# Fitting a helical minibinder to an anti-sigma factor antagonist

The site on this Virgisporangium anti-sigma factor antagonist posed a mixed chemical problem. Leucines and a valine offered greasy surface to bury, but among them lay hydroxyls, backbone polar groups and basic side chains, which are costly to cover without a partner. The structures and binding outcomes described here all came from computation, not from experiment.

Target sequence: MTVDPGTQLTVQPVGDDVVRVSGELDIRTCERLERMAGALVDNGHRVVLDLGELTFCDSTGLAVLVRLHKRAEAAGGTLVLRSPVPRVHNLLTLTGLTRLFRVE

Starting binder, 78 residues: SKIEEILEEVEELFREVLRQAREEGRELSSEEIEEVIEAYAYVYIEYYEDSLELDSEEEREEFIEELRRRLREIAREQ

The binder's helix 1 met the target around Leu94, Gly96 and Arg99, while helix 2 ran from Leu94 past Ser59 to Arg67 and Lys70. Each step was compared with the working design, the best found up to then.

## The surface from Leu94 to Arg99

Step 1 combined V17L in helix 1 with Y44N in helix 2, and was predicted to weaken binding greatly. The binder's Val17 had rested on target Leu94, whereas leucine shifted to Thr95 and Gly96. The shorter Asn44 lost the tyrosine's hydrogen bond to the Thr95 backbone. Binder Tyr40 also let go of Leu94, and a new hydrogen bond from binder Arg26 to target Asn90 apparently could not compensate. Neither edit could be blamed alone.

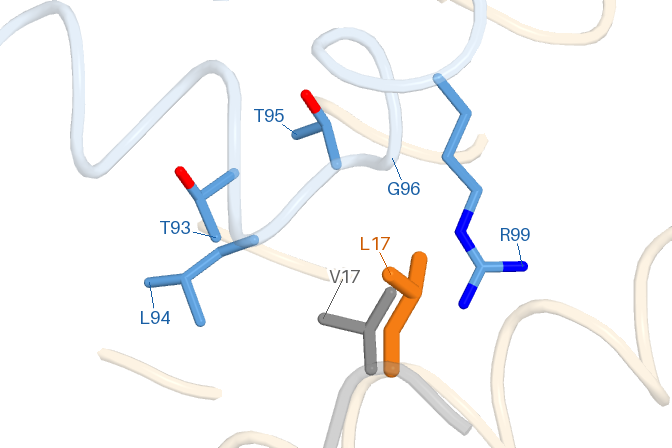
V17L beside target Leu94, Thr95 and Gly96, with the old side chain gray, the new one orange and the target's residues blue. Here and below, any dashes link polar atoms that lie close in one sampled model; the text goes by what most predictions agree on, which may be fewer bonds.

With L13Y in step 2, the binder was expected to bind far less avidly. Leu13, in helix 1, had fitted against target Gly96 and Arg99. Tyrosine only grazed Arg99, and the binder's Gln20 lost its hydrogen bond to that arginine. The rigid ring probably could not settle where leucine had.

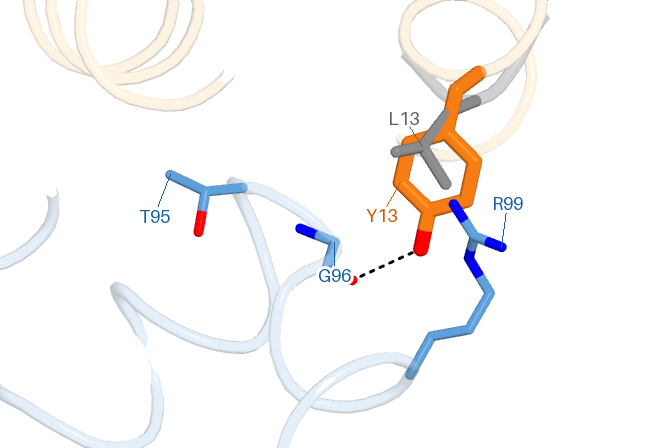
L13Y with target Thr95, Gly96 and Arg99.

## The flanks of the interface

Step 3, E16I in helix 1 with Y47V in helix 2, was computed to be about neutral for binding. The binder's Glu16 had lain against target Arg99, but isoleucine found no lasting contact, and the Gln20 hydrogen bond disappeared. Val47 kept the tyrosine's contact with target Val66 without reaching Leu100, while binder Glu46 picked up Val66. These flanking contacts seemed dispensable or replaceable.

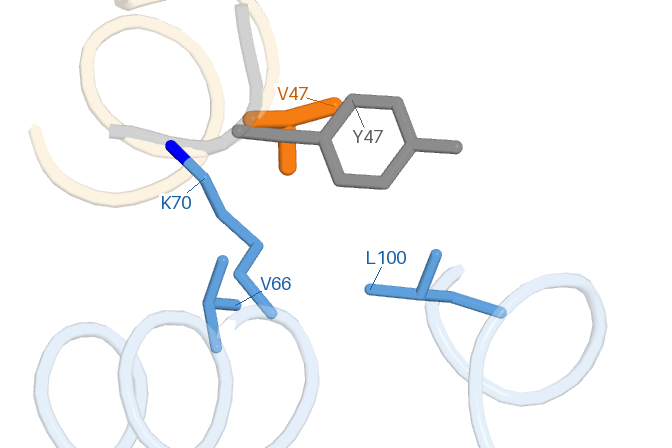
Y47V with target Val66, Lys70 and Leu100.

For Y47L in step 4, predicted affinity showed no real departure from the working design. Leucine covered target Val66 and Leu100 as tyrosine had, suggesting that an aliphatic side chain could serve here. The binder's Glu16 and Gln20 both released Arg99 at no evident cost, so the lost Gln20 bond probably did not explain step 2.

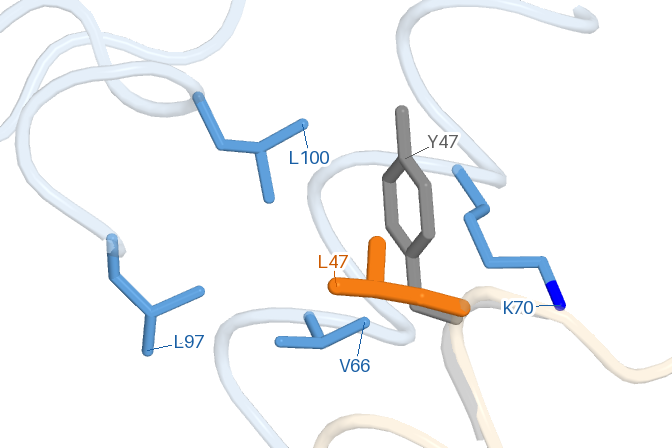
Y47L with target Val66, Lys70, Leu97 and Leu100.

Carrying E16P and L28M, the binder of step 5 was predicted to underperform the working design. Leu28, in the binder's loop, had leaned on target Leu94, which the more flexible methionine scarcely reached. Pro16 gave up Arg99, as did binder Leu13 and Gln20, although Glu46 gained Val66. Proline lacks a backbone NH and may have distorted helix 1, but the two effects were not separated.

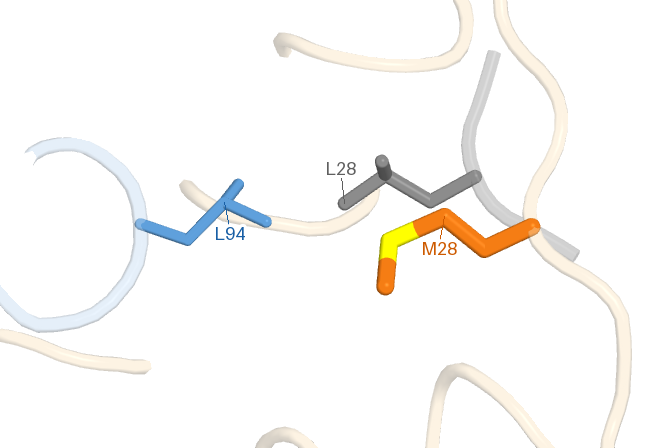
L28M with target Leu94.

After L13R in step 6, modelled binding was much looser. The new arginine abandoned leucine's contacts with target Gly96 and Arg99 and merely brushed Leu100, and the Gln20 bond again vanished. Repulsion from Arg99 was plausible, but uncharged tyrosine had also fared badly, so the simpler inference was a loss of leucine's compact, nonpolar fit.

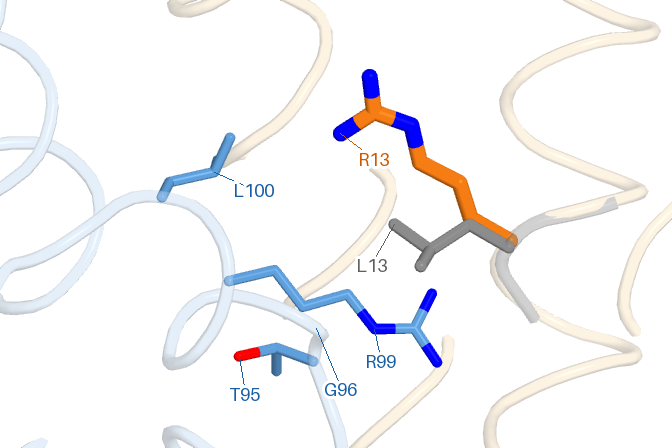
L13R with target Thr95, Gly96, Arg99 and Leu100.

## The middle of helix 2 and its neighbors

Step 7 introduced A39Q, which weakened predicted binding. The binder's Ala39 had sat in faint contact with target Ser59, Leu62 and Thr95. Glutamine pressed on Thr95, yet the added contact did not help. A longer, polar side chain may have been awkward to accommodate between the two proteins.

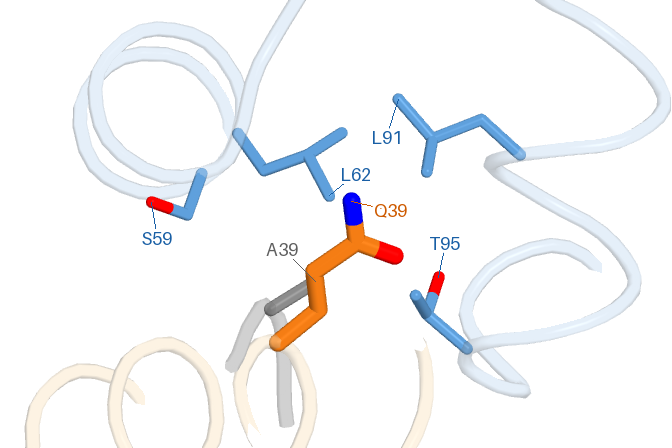
A39Q with target Ser59, Leu62, Leu91 and Thr95.

With E38R and Y44V in step 8, the modelled binder bound much less avidly. Arg38 formed a hydrogen bond to target Ser59, which glutamate had only skimmed, and binder Glu46 gained Val66. However, Val44 could not bond to the Thr95 backbone, and binder Tyr40 stopped packing against Leu94. This echoed step 1 and hinted that Tyr44 supported Tyr40, although both steps included another edit.

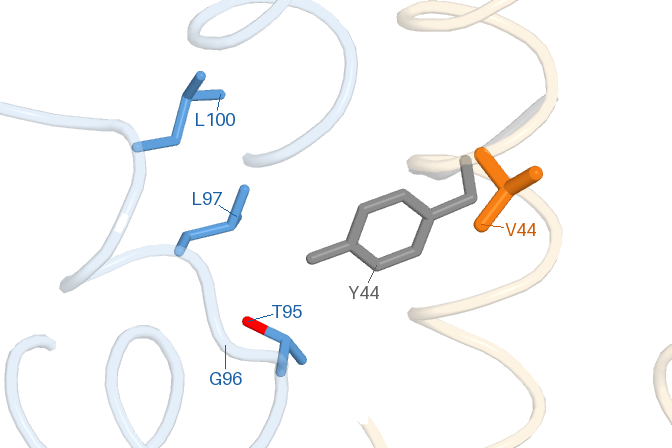
Y44V with target Thr95, Gly96, Leu97 and Leu100.

Step 9, V17I in helix 1 with V43A in helix 2, was predicted to be favorable for binding. Ile17 kept valine's hold on target Leu94 and added Gly96. Val43 had packed against target Leu62 and Leu97, whereas alanine only lightly met Val66 and Leu97. Elsewhere, binder Tyr44 gained Leu97, Glu46 gained Val66 and Glu38 gained Ser59, while Glu16 left Arg99 and Tyr47 left Val66. A smaller residue 43 may have let helix 2 reseat, but credit belonged to the pair, and both edits entered the working design.

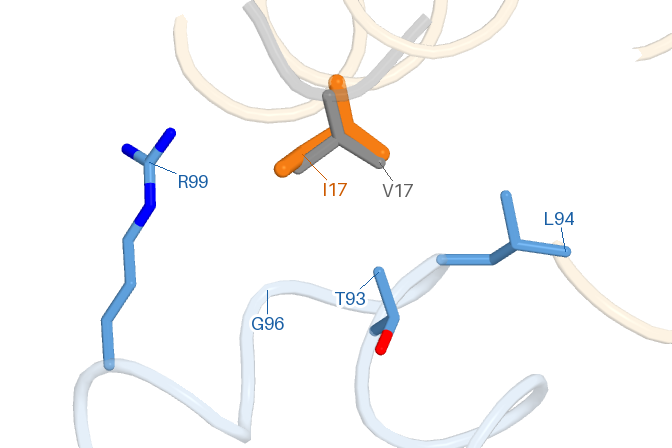
V17I with target Thr93, Leu94, Gly96 and Arg99.

For A39G in step 10, computed affinity improved on the working design. Alanine had been skimming target Ser59, Leu62, Leu91 and Thr95. Glycine stayed near all but Leu91, and binder Glu38 eased off Ser59, so added contact did not explain the gain. Glycine usually destabilizes a helix, but here removing the methyl group perhaps relieved crowding, consistent with the glutamine result. The edit was carried forward.

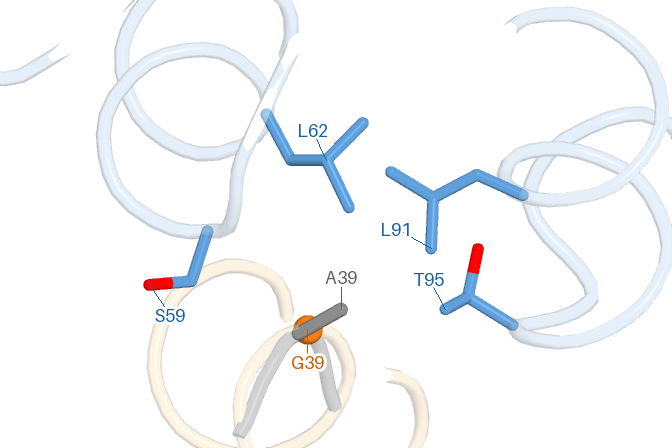
A39G with target Ser59, Leu62, Leu91 and Thr95.

## The basic edge and the Leu94 contacts

With V36I and E46R in helix 2, the binder of step 11 was expected to fall far short of the working design. No reliable bound arrangement emerged. Binder Val36 had packed on target Leu94. Glu46 had lain across target Ala63, Val66 and Arg67, with a salt bridge to Arg67 and a backbone hydrogen bond to Lys70. Reversing its charge beside these basic residues was the likelier culprit, though crowding by Ile36 could not be excluded.

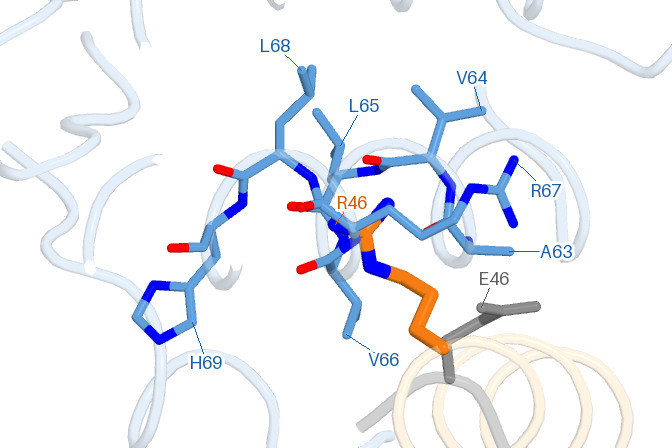
E46R, laid onto the earlier design's pose, with target Ala63, Val66 and Arg67.

After I17A and G39A in step 12, the binder likely bound more loosely, according to the prediction. Ala17 retained target Leu94 but lost Gly96, and Ala39 again brushed Leu91. Binder Leu13 left Arg99, and Ala43 lost the packing it had by then made with Leu97. Because G39A undid the gain of step 10, the cost of shortening Ile17 remained uncertain.

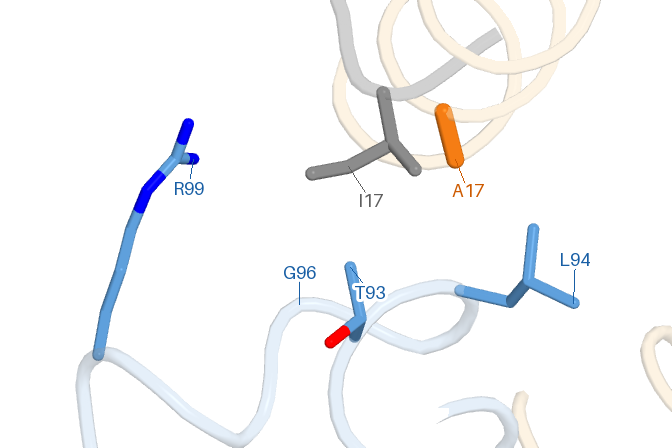
I17A with target Thr93, Leu94, Gly96 and Arg99.

Step 13 made E49R in helix 2 and left predicted binding essentially as it was. The binder's Glu49 had formed a salt bridge with target Lys70. Arginine hardly met that lysine, but binder Tyr47 gained a backbone hydrogen bond to it. Exposed salt bridges often contribute little because water competes for both charges, which may explain this tolerance.

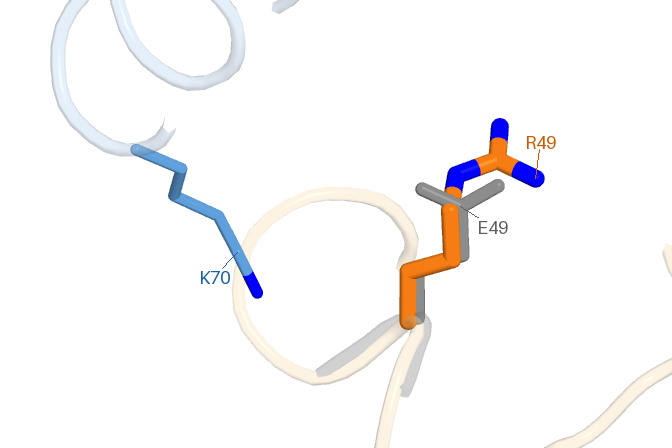
E49R with target Lys70.

## The helix faces around Ser59 and Thr95

With L13A and G39P in step 14, the binder was predicted to bind far less avidly, and could not be placed on the target with confidence. Alanine removed most of the side chain that had met target Arg99. Proline put a helix-disrupting ring where glycine had approached Ser59, Leu62 and Thr95. Either edit might have sufficed.

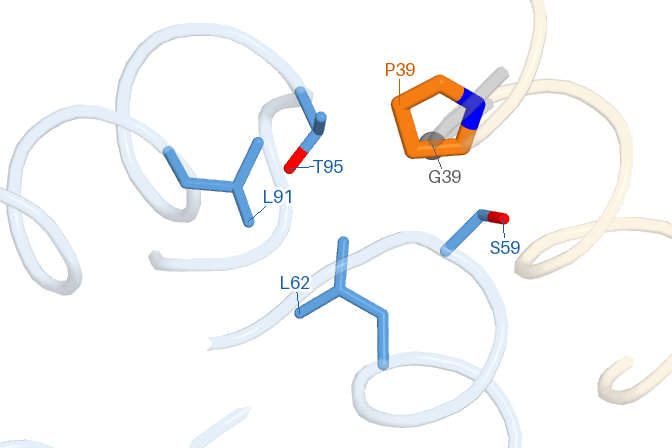
G39P with target Ser59, Leu62, Leu91 and Thr95.

G39E, in step 15, was computed to be strongly unfavorable for binding. The binder's light approach to target Ser59, Leu62 and Thr95 gave way to an uncertain placement. Glutamate presumably forced both bulk and charge into a tight, partly nonpolar spot, fitting the preference for glycine over alanine and alanine over glutamine.

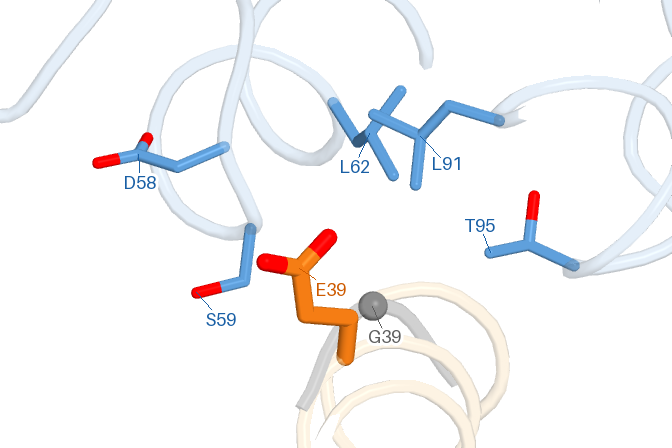
G39E with target Asp58, Ser59, Leu62, Leu91 and Thr95.

For I17Y in step 16, predicted affinity declined sharply from the working design. Isoleucine had nestled against target Leu94 and Gly96, but the tyrosine variant yielded no trustworthy complex. The ring was probably too large for a space suited to a compact, branched side chain.

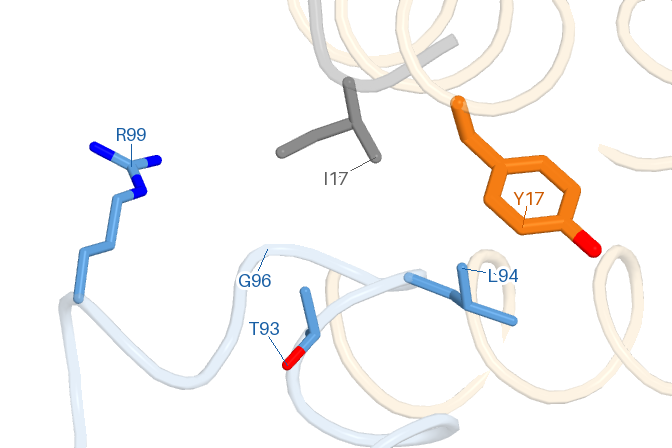
I17Y with target Thr93, Leu94, Gly96 and Arg99.

With E38R alone, the binder of step 17 was expected to trail the working design badly, and its position on the target was unresolved. Glu38 had only grazed target Ser59, so direct contacts did not explain this. Added positive charge facing a site rich in arginine was one possibility. The result also cautioned against blaming step 8 entirely on Y44V.

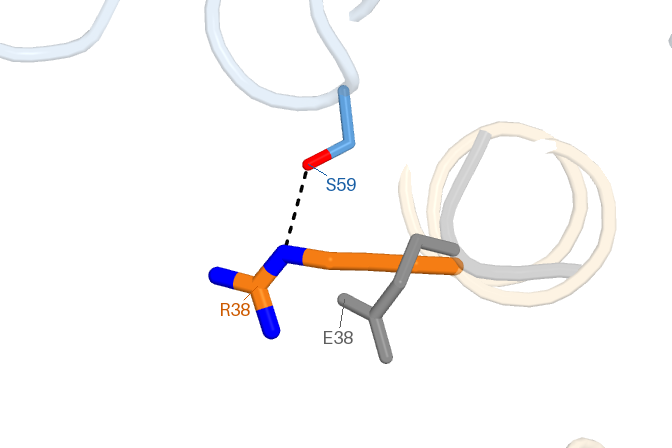
E38R with target Ser59.

After E38Y and Y47Q in step 18, predicted binding was far looser, with no dependable binding mode. Tyrosine replaced the glutamate near target Ser59, and polar glutamine replaced the ring lying on Leu100. Every variant lacking Glu38 had fared badly, but only nonpolar replacements had been tolerated at binder position 47, so either edit could have contributed.

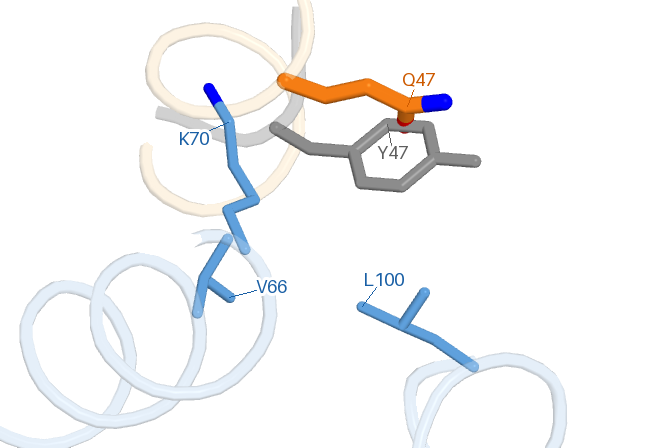
Y47Q, laid onto the earlier design's pose, with target Val66, Lys70 and Leu100.

## What this target wants from a binder

The best design overall came from step 10 and carried V17I, A39G and V43A. It had a confidently modelled interface and was predicted to bind better than the start.

Its sequence: SKIEEILEEVEELFREILRQAREEGRELSSEEIEEVIEGYAYAYIEYYEDSLELDSEEEREEFIEELRRRLREIAREQ

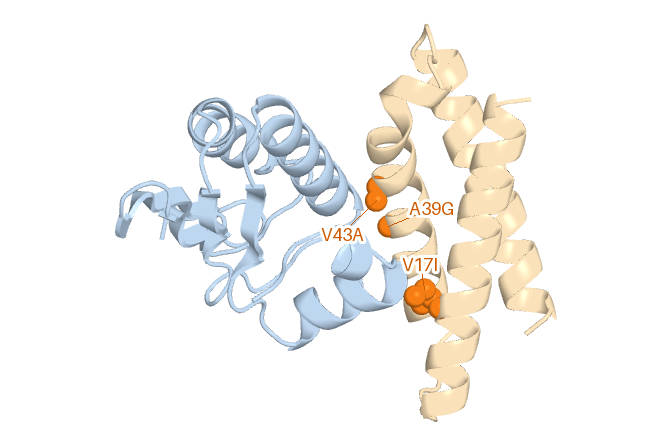
The whole final complex, with the target pale blue, the binder pale orange and the side chains that differ from the start as orange spheres.

The predictions favored nonpolar packing around target Leu94, supplied by binder Ile17, Leu28, Val36 and Tyr40, together with Leu13 against target Arg99. Tyr40 and Tyr44 anchored helix 2 through hydrogen bonds to the backbone of target Leu94 and Thr95. Between them and the target, small residues were preferred: glycine at binder position 39 and, in combination with Ile17, alanine at 43.

They also favored keeping binder Glu46 opposite target Arg67, although it was never changed alone, and Glu38, for less clear reasons. Position 47 accepted tyrosine or leucine against target Leu100. Position 49 tolerated charge reversal, and the contacts of Glu16 and Gln20 with Arg99 appeared optional.

The changes to avoid, by these predictions, were tyrosine at binder position 13 or 17, arginine at 13 or 38, and bulk or charge at 39. On less direct evidence, so were shortening Tyr44, reversing the charge of Glu46 and placing proline within either helix.